User: The target is a GCN5-related N-acetyltransferase from Methylocella.

Target sequence: MNKPIRRSDRQHTIKLPDGELFQLRYVRPDDGARLEEMFSHASPEDIHFRCLGAVHDFAGKMAEKFTSLDPETEAAIIATTLPESGPEEIFGIVHIAQEHADSETAEYDIMVRSDFKAHGLGYQLMTEILLCARRRGLKAVTGTISADNFKMLQMVAEHGFRSRRTEDNAVEVRVDFAELDARLEAELSGS

Starting minibinder: MSSSSVKRLQKEGKSNFAIFQELQKLLKQLKKLRKSGNSKSNKKEIKKVKKEARELLDFLFSQF

This is the structural model for those sequences.
Amino acid sequence: MNKPIRRSDRQHTIKLPDGELFQLRYVRPDDGARLEEMFSHASPEDIHFRCLGAVHDFAGKMAEKFTSLDPETEAAIIATTLPESGPEEIFGIVHIAQEHADSETAEYDIMVRSDFKAHGLGYQLMTEILLCARRRGLKAVTGTISADNFKMLQMVAEHGFRSRRTEDNAVEVRVDFAELDARLEAELSGS
Amino acid sequence: MSSSSVKRLQKEGKSNFAIFQELQKLLKQLKKLRKSGNSKSNKKEIKKVKKEARELLDFLFSQF
């Protein structure tokens, strides 16, 4: 793993299929207002799935959460507008969290702004957080997805996650990096 | 290090996701070609696509 300062300060630019440009970078402590603005666009459905029932000040609470992450067990990557085209605005975030510092797995969560429909931003964020997880030495990433969220289910499947339906209209998803790599090698060799 | 396939995608500004997506396309193509039979032209195409896919996979492995 490279030193955190080299990785945490690095921006890189991605181009979405429709031609829109974003920078991807790690969340910084000074992102609070930018995060609060992003989360103020959350749909009632996004809020409900993350909080049981109504919640006061969802945007403020989520902004505080992501500016106070434990660097030993958590990481978050955001997609922003390019700083040379004006003040940075956050359009998406992806997060992984280990239950404990010695855990071999992390759970992801991802949110793209509800009123923004750019195709492919979630795919870009997922790829980057999985690379982050691999660099941290994690063996797997997991998540829980509503069975009705077909776009999310497709996106994780395209990243090599396997899925298992559970009770209550939920799908548990998991990508094991050694298993995925072995699958890719087998497909390449024709075995 | 990287082959012409990786260098071409990097020249076009393609992201790590785009490189992974191209790898998946090549793997699907290999599966199709391997089911299509054993003609000499088919075997040549399999070798070409396999080489390109290997190059993309090795590049992605180098990212972590």
């Amino acid at each position: 793993m490279n030193k955190p300062i080299r990785r945490s300060d690095r921006q890189h630019t991605i181009k979405l299929p429709d031609g829109e440009l974003f920078q991807l970078r790690y969340v910084r402590p000074d992102d609070g207002a930018r995060l609060e603005e992003m989360f103020s666009h959350a749909s009632p459905e996004d809020i409900h799935f993350r909080c049981l029932g109504a919640v006061h000040d969802f945007a403020g609470k989520m902004a505080e959460k992501f500016t106070s992450l434990d660097p030993e067990t958590e990481a978050a990557i955001i997609a922003t507008t390019l700083p040379e085209s004006g003040p940075e605005e956050i359009f998406g975030i992806v997060h992984i969290a280990q239950e404990h510092a010695d855990s071999e797995t992390a759970e992801y969560d991802i949110m793209v702004r509800s009123d923004f429909k750019a195709h492919g931003l979630g795919y870009q964020l997922m790829t980057e957080i999985l690379l982050c997880a691999r660099r941290r030495g994690l063996k797997a990433v997991t998540g829980t997805i509503s069975a009705d969220n077909f776009k999310m289910l497709q996106m994780v499947a395209e990243h090599g996650f396997r899925s298992r339906r559970t009770e209550d209209n939920a799908v548990e998803v998991r990508v094991d990096f050694a298993e995925l790599d072995a699958r890719l090698e087998a497909e390449l060799s024709g075995s | 290090m990287s082959s012409s396939s990786v260098k071409r995608l990097q020249k076009e500004g393609k992201s790590n996701f785009a490189i992974f997506q191209e790898l998946q396309k090549l793997l699907k193509q290999l599966k199709k070609l391997r089911k299509s039979g054993n003609s000499k032209s088919n075997k040549k195409e399999i070798k070409k696509v396999k080489k390109e896919a290997r190059e993309l996979l090795d590049f992605l492995f180098s990212q972590f």

Advisor: All structures here are computed, and every gain, loss or lack of change is an estimate rather than a measurement.

User: The first candidate makes the binder swaps R54Q and L57E. R54 forms a salt bridge with target E185 and touches L188, while L57 rests against target L184 and E185. What happens?

Advisor: The predicted loss is large, and the binder has no reliable placement. Removing a positive charge and adding a negative one beside target E185 probably works against it. The starting design stays.

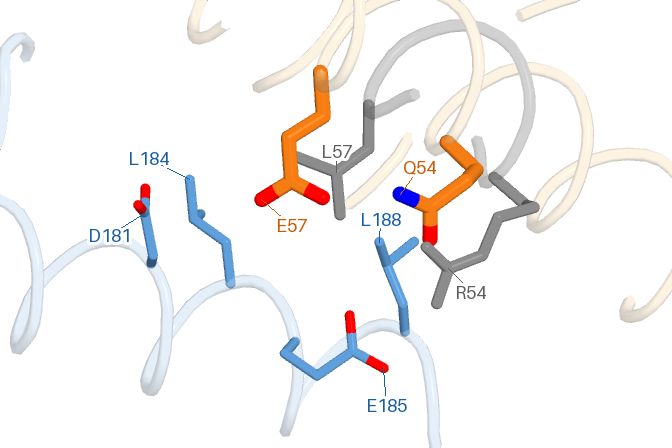
L57E and R54Q near target D181, L184, E185 and L188, with old side chains gray, new ones orange and target residues blue. Dashes in these pictures mark polar contacts in a single prediction; the text follows the consensus of the predictions, so the two can differ.

User: What about Q24H with L30F? Q24 hydrogen-bonds to the backbone of target E158, and L30 grazes target L188.

Advisor: The modelled interaction gets much weaker. No dependable pose emerges, so contacts cannot explain it, and neither swap is kept.

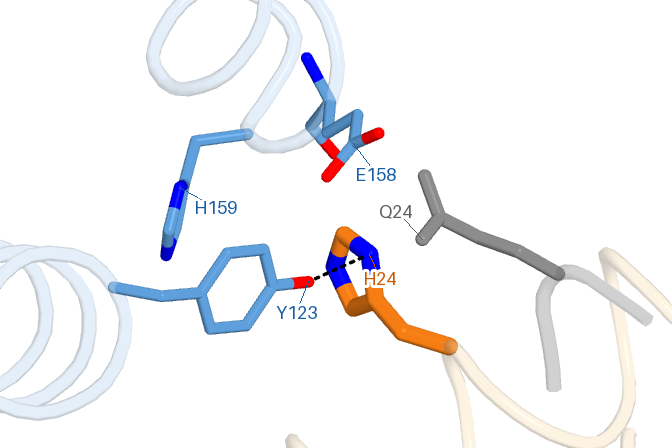
Q24H near target Y123, E158 and H159.

User: And L27Y with R34L? L27 lies against target E187 and L188. R34 hydrogen-bonds to their backbone and touches target G190.

Advisor: Predicted affinity is far lower, and the pose is uncertain. Arginine can donate hydrogen bonds to the carbonyls exposed at the end of a target helix. Leucine's side chain cannot, which may contribute.

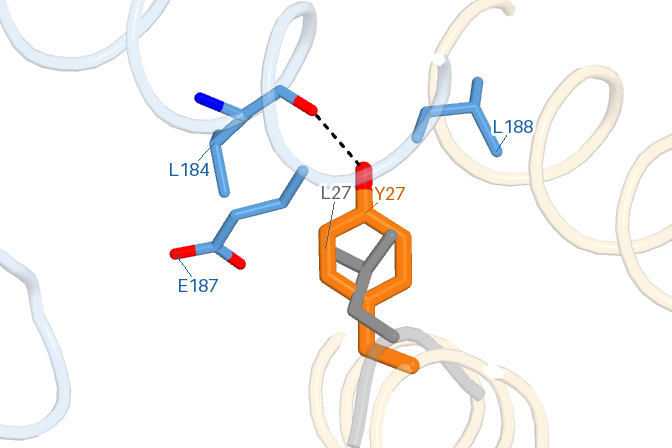
L27Y near target L184, E187 and L188.

User: Suppose R34L comes with R54W, replacing both the arginine at the target's helix end and the one paired with target E185.

Advisor: This is predicted to impair binding severely. The binder finds no convincing position, plausibly because neither new side chain can reproduce those polar links.

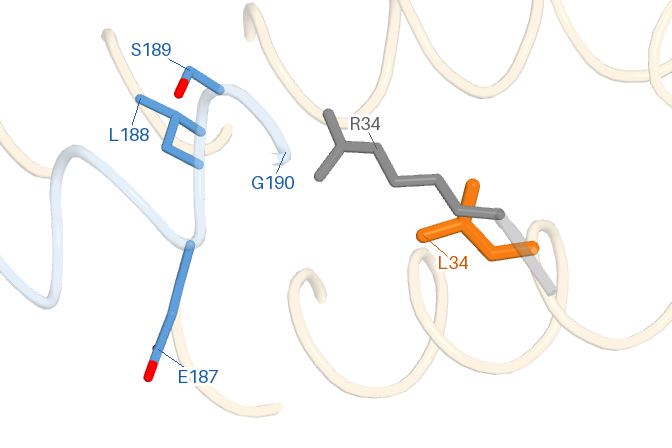
R34L near target E187, L188, S189 and G190, with the variant laid onto the earlier design's pose.

User: How do R34H and K50N fare? R34 holds that same target backbone, and K50 leans on target L188.

Advisor: The predicted effect is strongly negative, again without a trustworthy pose. Both replacements are shorter and may not reach the target. The starting design remains the best design so far.

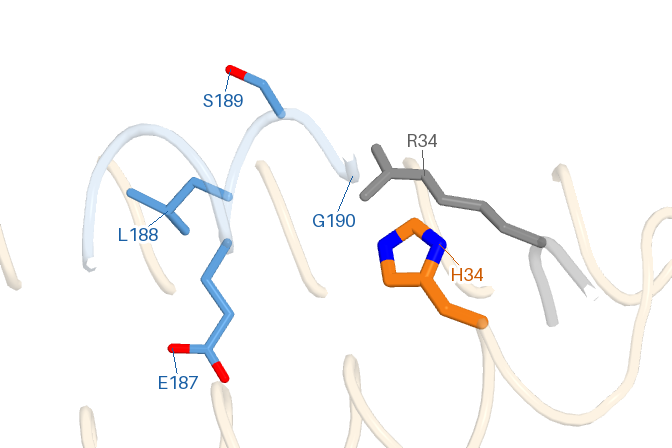
R34H near target E187, L188, S189 and G190.

User: Next come Q21K and F64I. Q21 only brushes target E158, and F64, at the binder's tip, contacts target L131, R134 and R135.

Advisor: They give a predicted gain. K21 forms a salt bridge with target E158, and I64 keeps R134 and R135 but leaves L131. Binder L30 also settles against target L188. The new charge pair may help, though the swaps cannot be credited separately. Both carry forward in the best design so far.

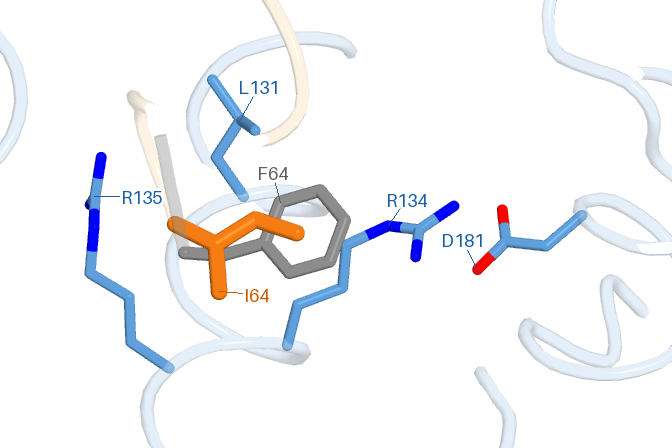
F64I near target L131, R134, R135 and D181.

User: From there, what do K50R and I64V do? K50 touches target L188, and I64 touches target R134 and R135.

Advisor: Predicted affinity is about the same. Both conservative replacements keep their partners, which likely explains the tolerance, although binder L30 loses target L188. Neither is adopted.

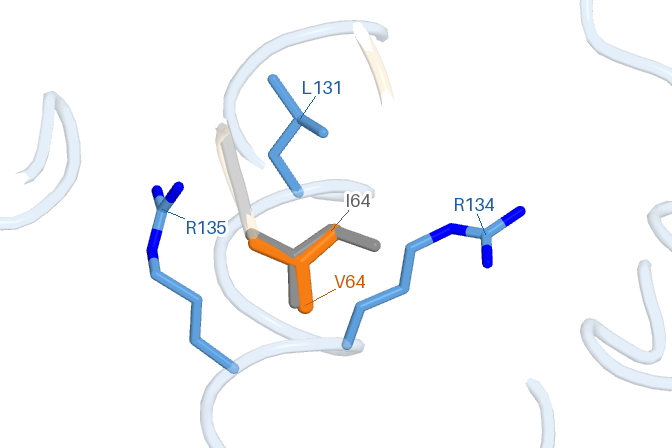
I64V near target L131, R134 and R135.

User: What about R54Y and I64Q? R54 has its salt bridge to target E185, and I64 sits against target R134 and R135.

Advisor: There is a large predicted loss. Y54 keeps target L188 but not the salt bridge, and Q64 has no lasting contact. Other contacts rearrange: binder F20 leaves target H159, and binder F61 moves from target D181 to L131 and R134. Losing both a charge pair and a nonpolar tip may let the binder shift.

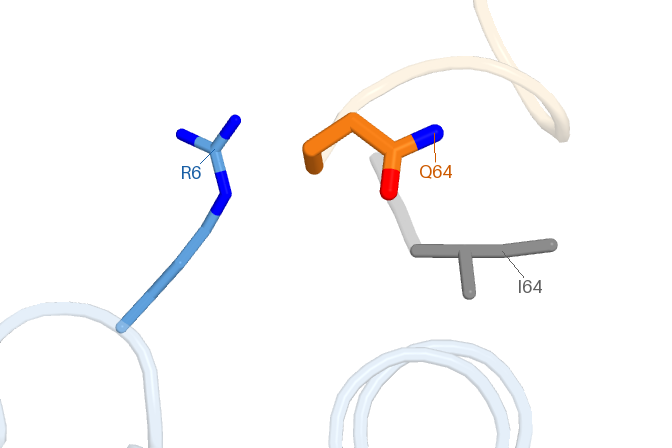
I64Q with target R6, the old binder laid onto the new pose.

User: Now consider L30F with F61K. L30 touches target L188, and F61 lies against target D181.

Advisor: The modelled interaction becomes far weaker. F30 still meets target L188 and K61 makes a salt bridge with target E185, but binder R34 loses its hydrogen bonds to the target backbone. The new charge pair apparently cannot make up for those bonds and the missing ring at 61.

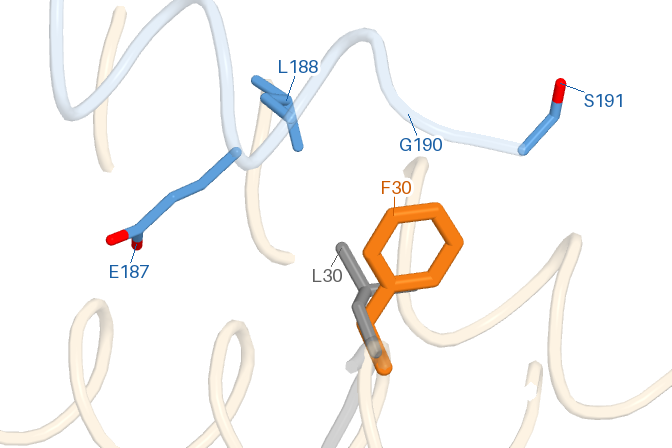
L30F near target E187, L188, G190 and S191.

User: And E45K with I64Y? E45 has no steady partner on the target, while I64 meets target R134 and R135.

Advisor: The pair is predicted to impair binding greatly. K45 stays out of contact, and Y64 keeps both target arginines, reaches L131 and hydrogen-bonds to R134. These contacts do not explain the result.

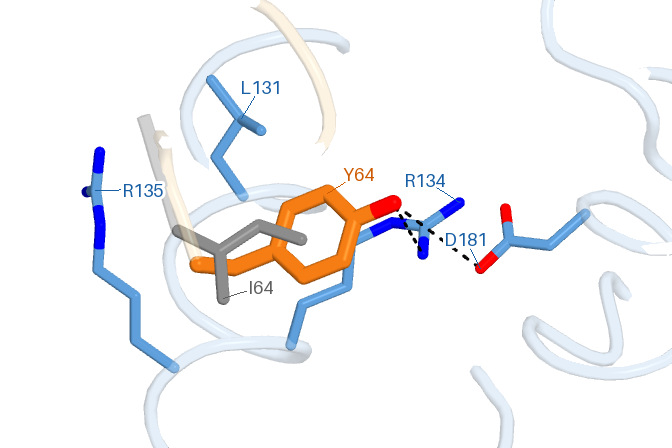
I64Y near target L131, R134, R135 and D181.

User: What if F61A accompanies I64W? F61 covers target D181, and I64 adjoins target R134 and R135.

Advisor: Predicted affinity is lower. A61 makes no steady contact, W64 spans target L131, R134 and D181 but leaves R135, and binder L30 loses target L188. A large ring at the tip seems not to replace the one at 61.

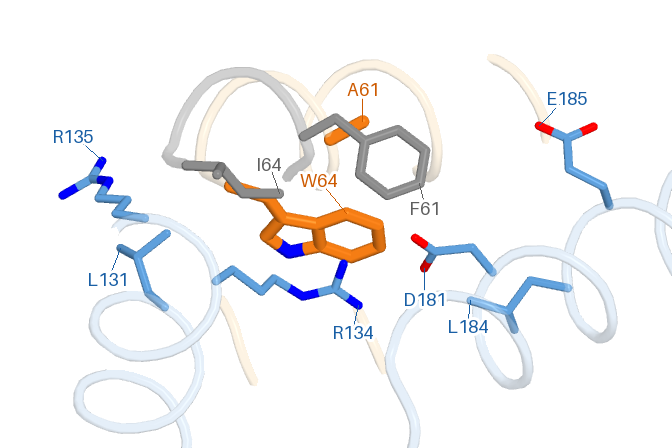
I64W and F61A near target L131, R134, R135, D181, L184 and E185.

User: How about L30A and R34Q? L30 rests on target L188, and R34 here hydrogen-bonds to the backbone of target E187, L188 and S189.

Advisor: The predicted loss is large. A30 falls out of contact and Q34 merely skims target G190. Both are probably too short to hold the end of this target helix. The best design so far still has only Q21K and F64I.

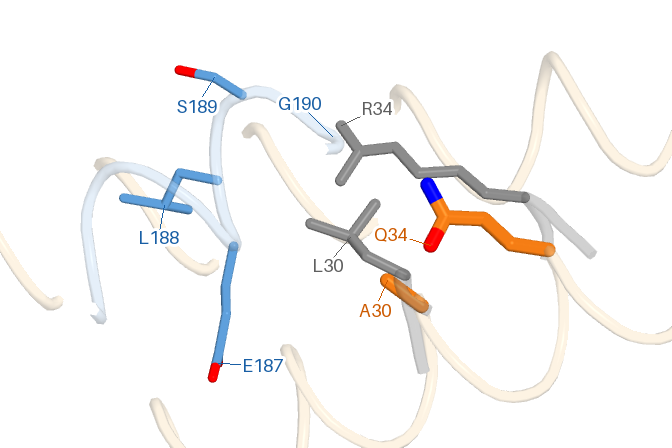
R34Q and L30A near target E187, L188, S189 and G190.

User: Take F20W with F61Y. F20 touches target H159, and F61 touches target D181.

Advisor: These are predicted to improve binding. W20 keeps target H159, extends to L180 and L184, and hydrogen-bonds to the backbone of E158, a bond binder Q24 gives up. Y61 stays against target D181 and adds a hydrogen bond to it. Each ring now carries a donor, and tryptophan covers more nonpolar surface, so either swap could contribute. Both join the best design so far.

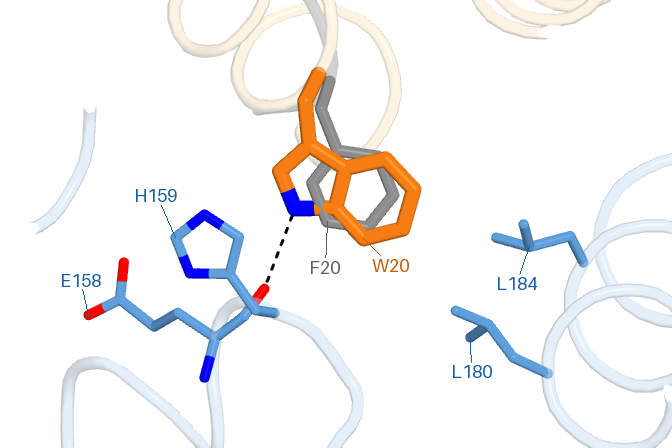
F20W near target E158, H159, L180 and L184.

User: What follows from Y61H and Q63K? Y61 bonds to target D181. Q63 touches target L131 and hydrogen-bonds to R135 through its own backbone.

Advisor: The predicted effect is roughly neutral. H61 retains the hydrogen bond, though not the packing, and K63 keeps what Q63 had, probably because a backbone bond depends little on the side chain. Neither is carried forward.

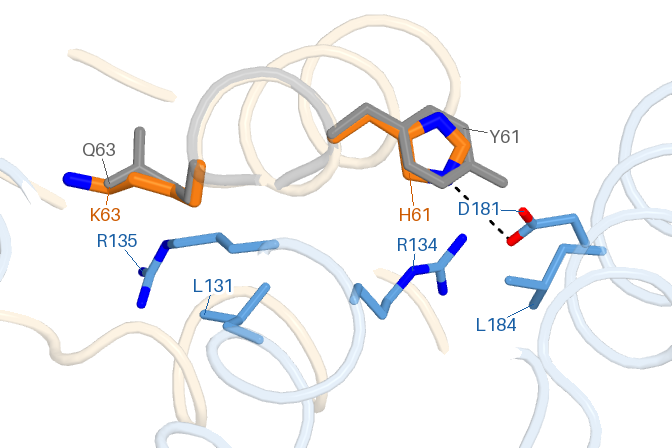
Q63K and Y61H near target L131, R134, R135, D181 and L184.

User: And L27P with R34I? L27 contacts target E187 and L188, whose backbone R34 binds.

Advisor: The modelled interaction gets much weaker, with no credible pose. Proline likely distorts the binder's second helix, and isoleucine offers no side-chain donor to the target's carbonyls.

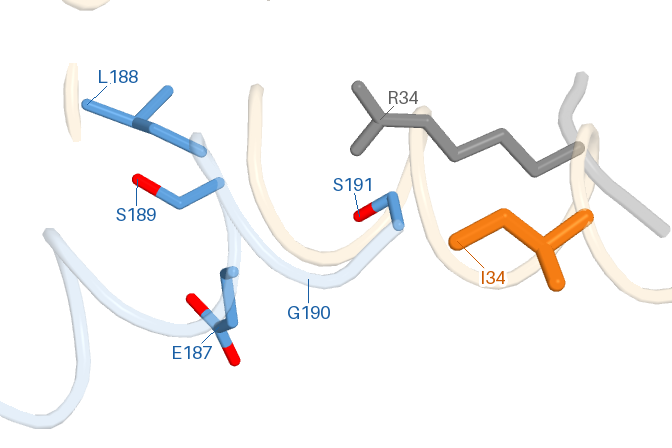
R34I near target E187, L188, S189, G190 and S191.

User: What do M1S and F17M do? M1 has no lasting contact, while F17 nestles among target Y123, Q124, T127 and H159.

Advisor: The predicted effect is negative, so both are dropped. S1 remains unengaged, and M17 keeps target Y123 and Q124 but loses T127 and H159, even as binder W20 and K21 pick up Y123. Flexible methionine probably fills this site less well than a flat ring.

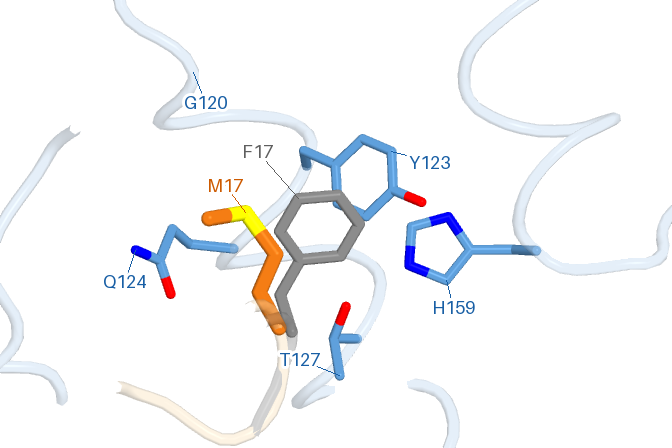
F17M near target G120, Y123, Q124, T127 and H159.

User: How about Q29T with K50R? Q29 has no steady target contact, and K50 leans on target L188.

Advisor: Predicted affinity is essentially unchanged, and neither is kept. T29 stays out of contact and R50 still touches target L188, suggesting that either long, basic side chain serves.

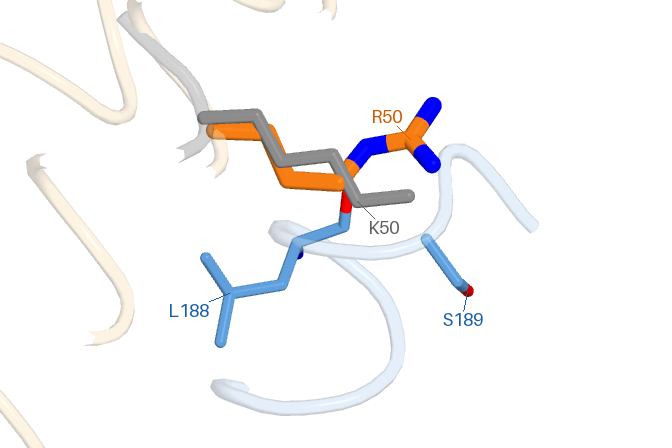
K50R near target L188 and S189.

User: Which design is best overall, and what does this target want?

Advisor: The best combines Q21K, F64I, F20W and F61Y, with a large predicted gain over the start and a confidently modelled interface.

Final sequence: MSSSSVKRLQKEGKSNFAIWKELQKLLKQLKKLRKSGNSKSNKKEIKKVKKEARELLDFLYSQI

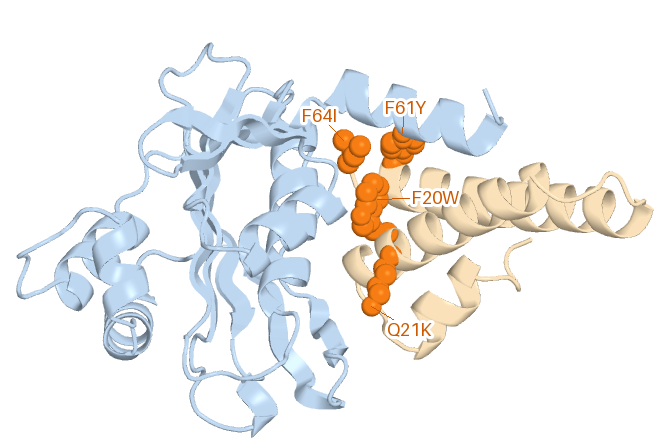
The whole final complex, with the target pale blue, the binder pale orange and side chains that differ from the start as orange spheres.

Because swaps come in pairs, preferences at single positions are inferences. The predictions favor rings at binder 17 and 20: phenylalanine against target Y123, Q124, T127 and H159, and tryptophan reaching L180, L184 and the E158 backbone. At binder 61 they favor a ring that can hydrogen-bond to target D181, either tyrosine or histidine. Isoleucine or valine suits binder 64, beside target R134 and R135. Lysine at binder 21 is less certain, as its salt bridge is absent from the final model.

Along the target's last helix, the predictions favor leucines at binder 27, 30 and 57 and lysine or arginine at 50, around target L184 and L188. They also favor arginine at binder 54 for target E185, and at 34 for the backbone at the helix end. Every candidate replacing either arginine shows a large predicted loss. They likewise argue against proline within the binder's helix, an acid facing target E185, losing the ring at binder 17 or 61, and trusting added contacts alone.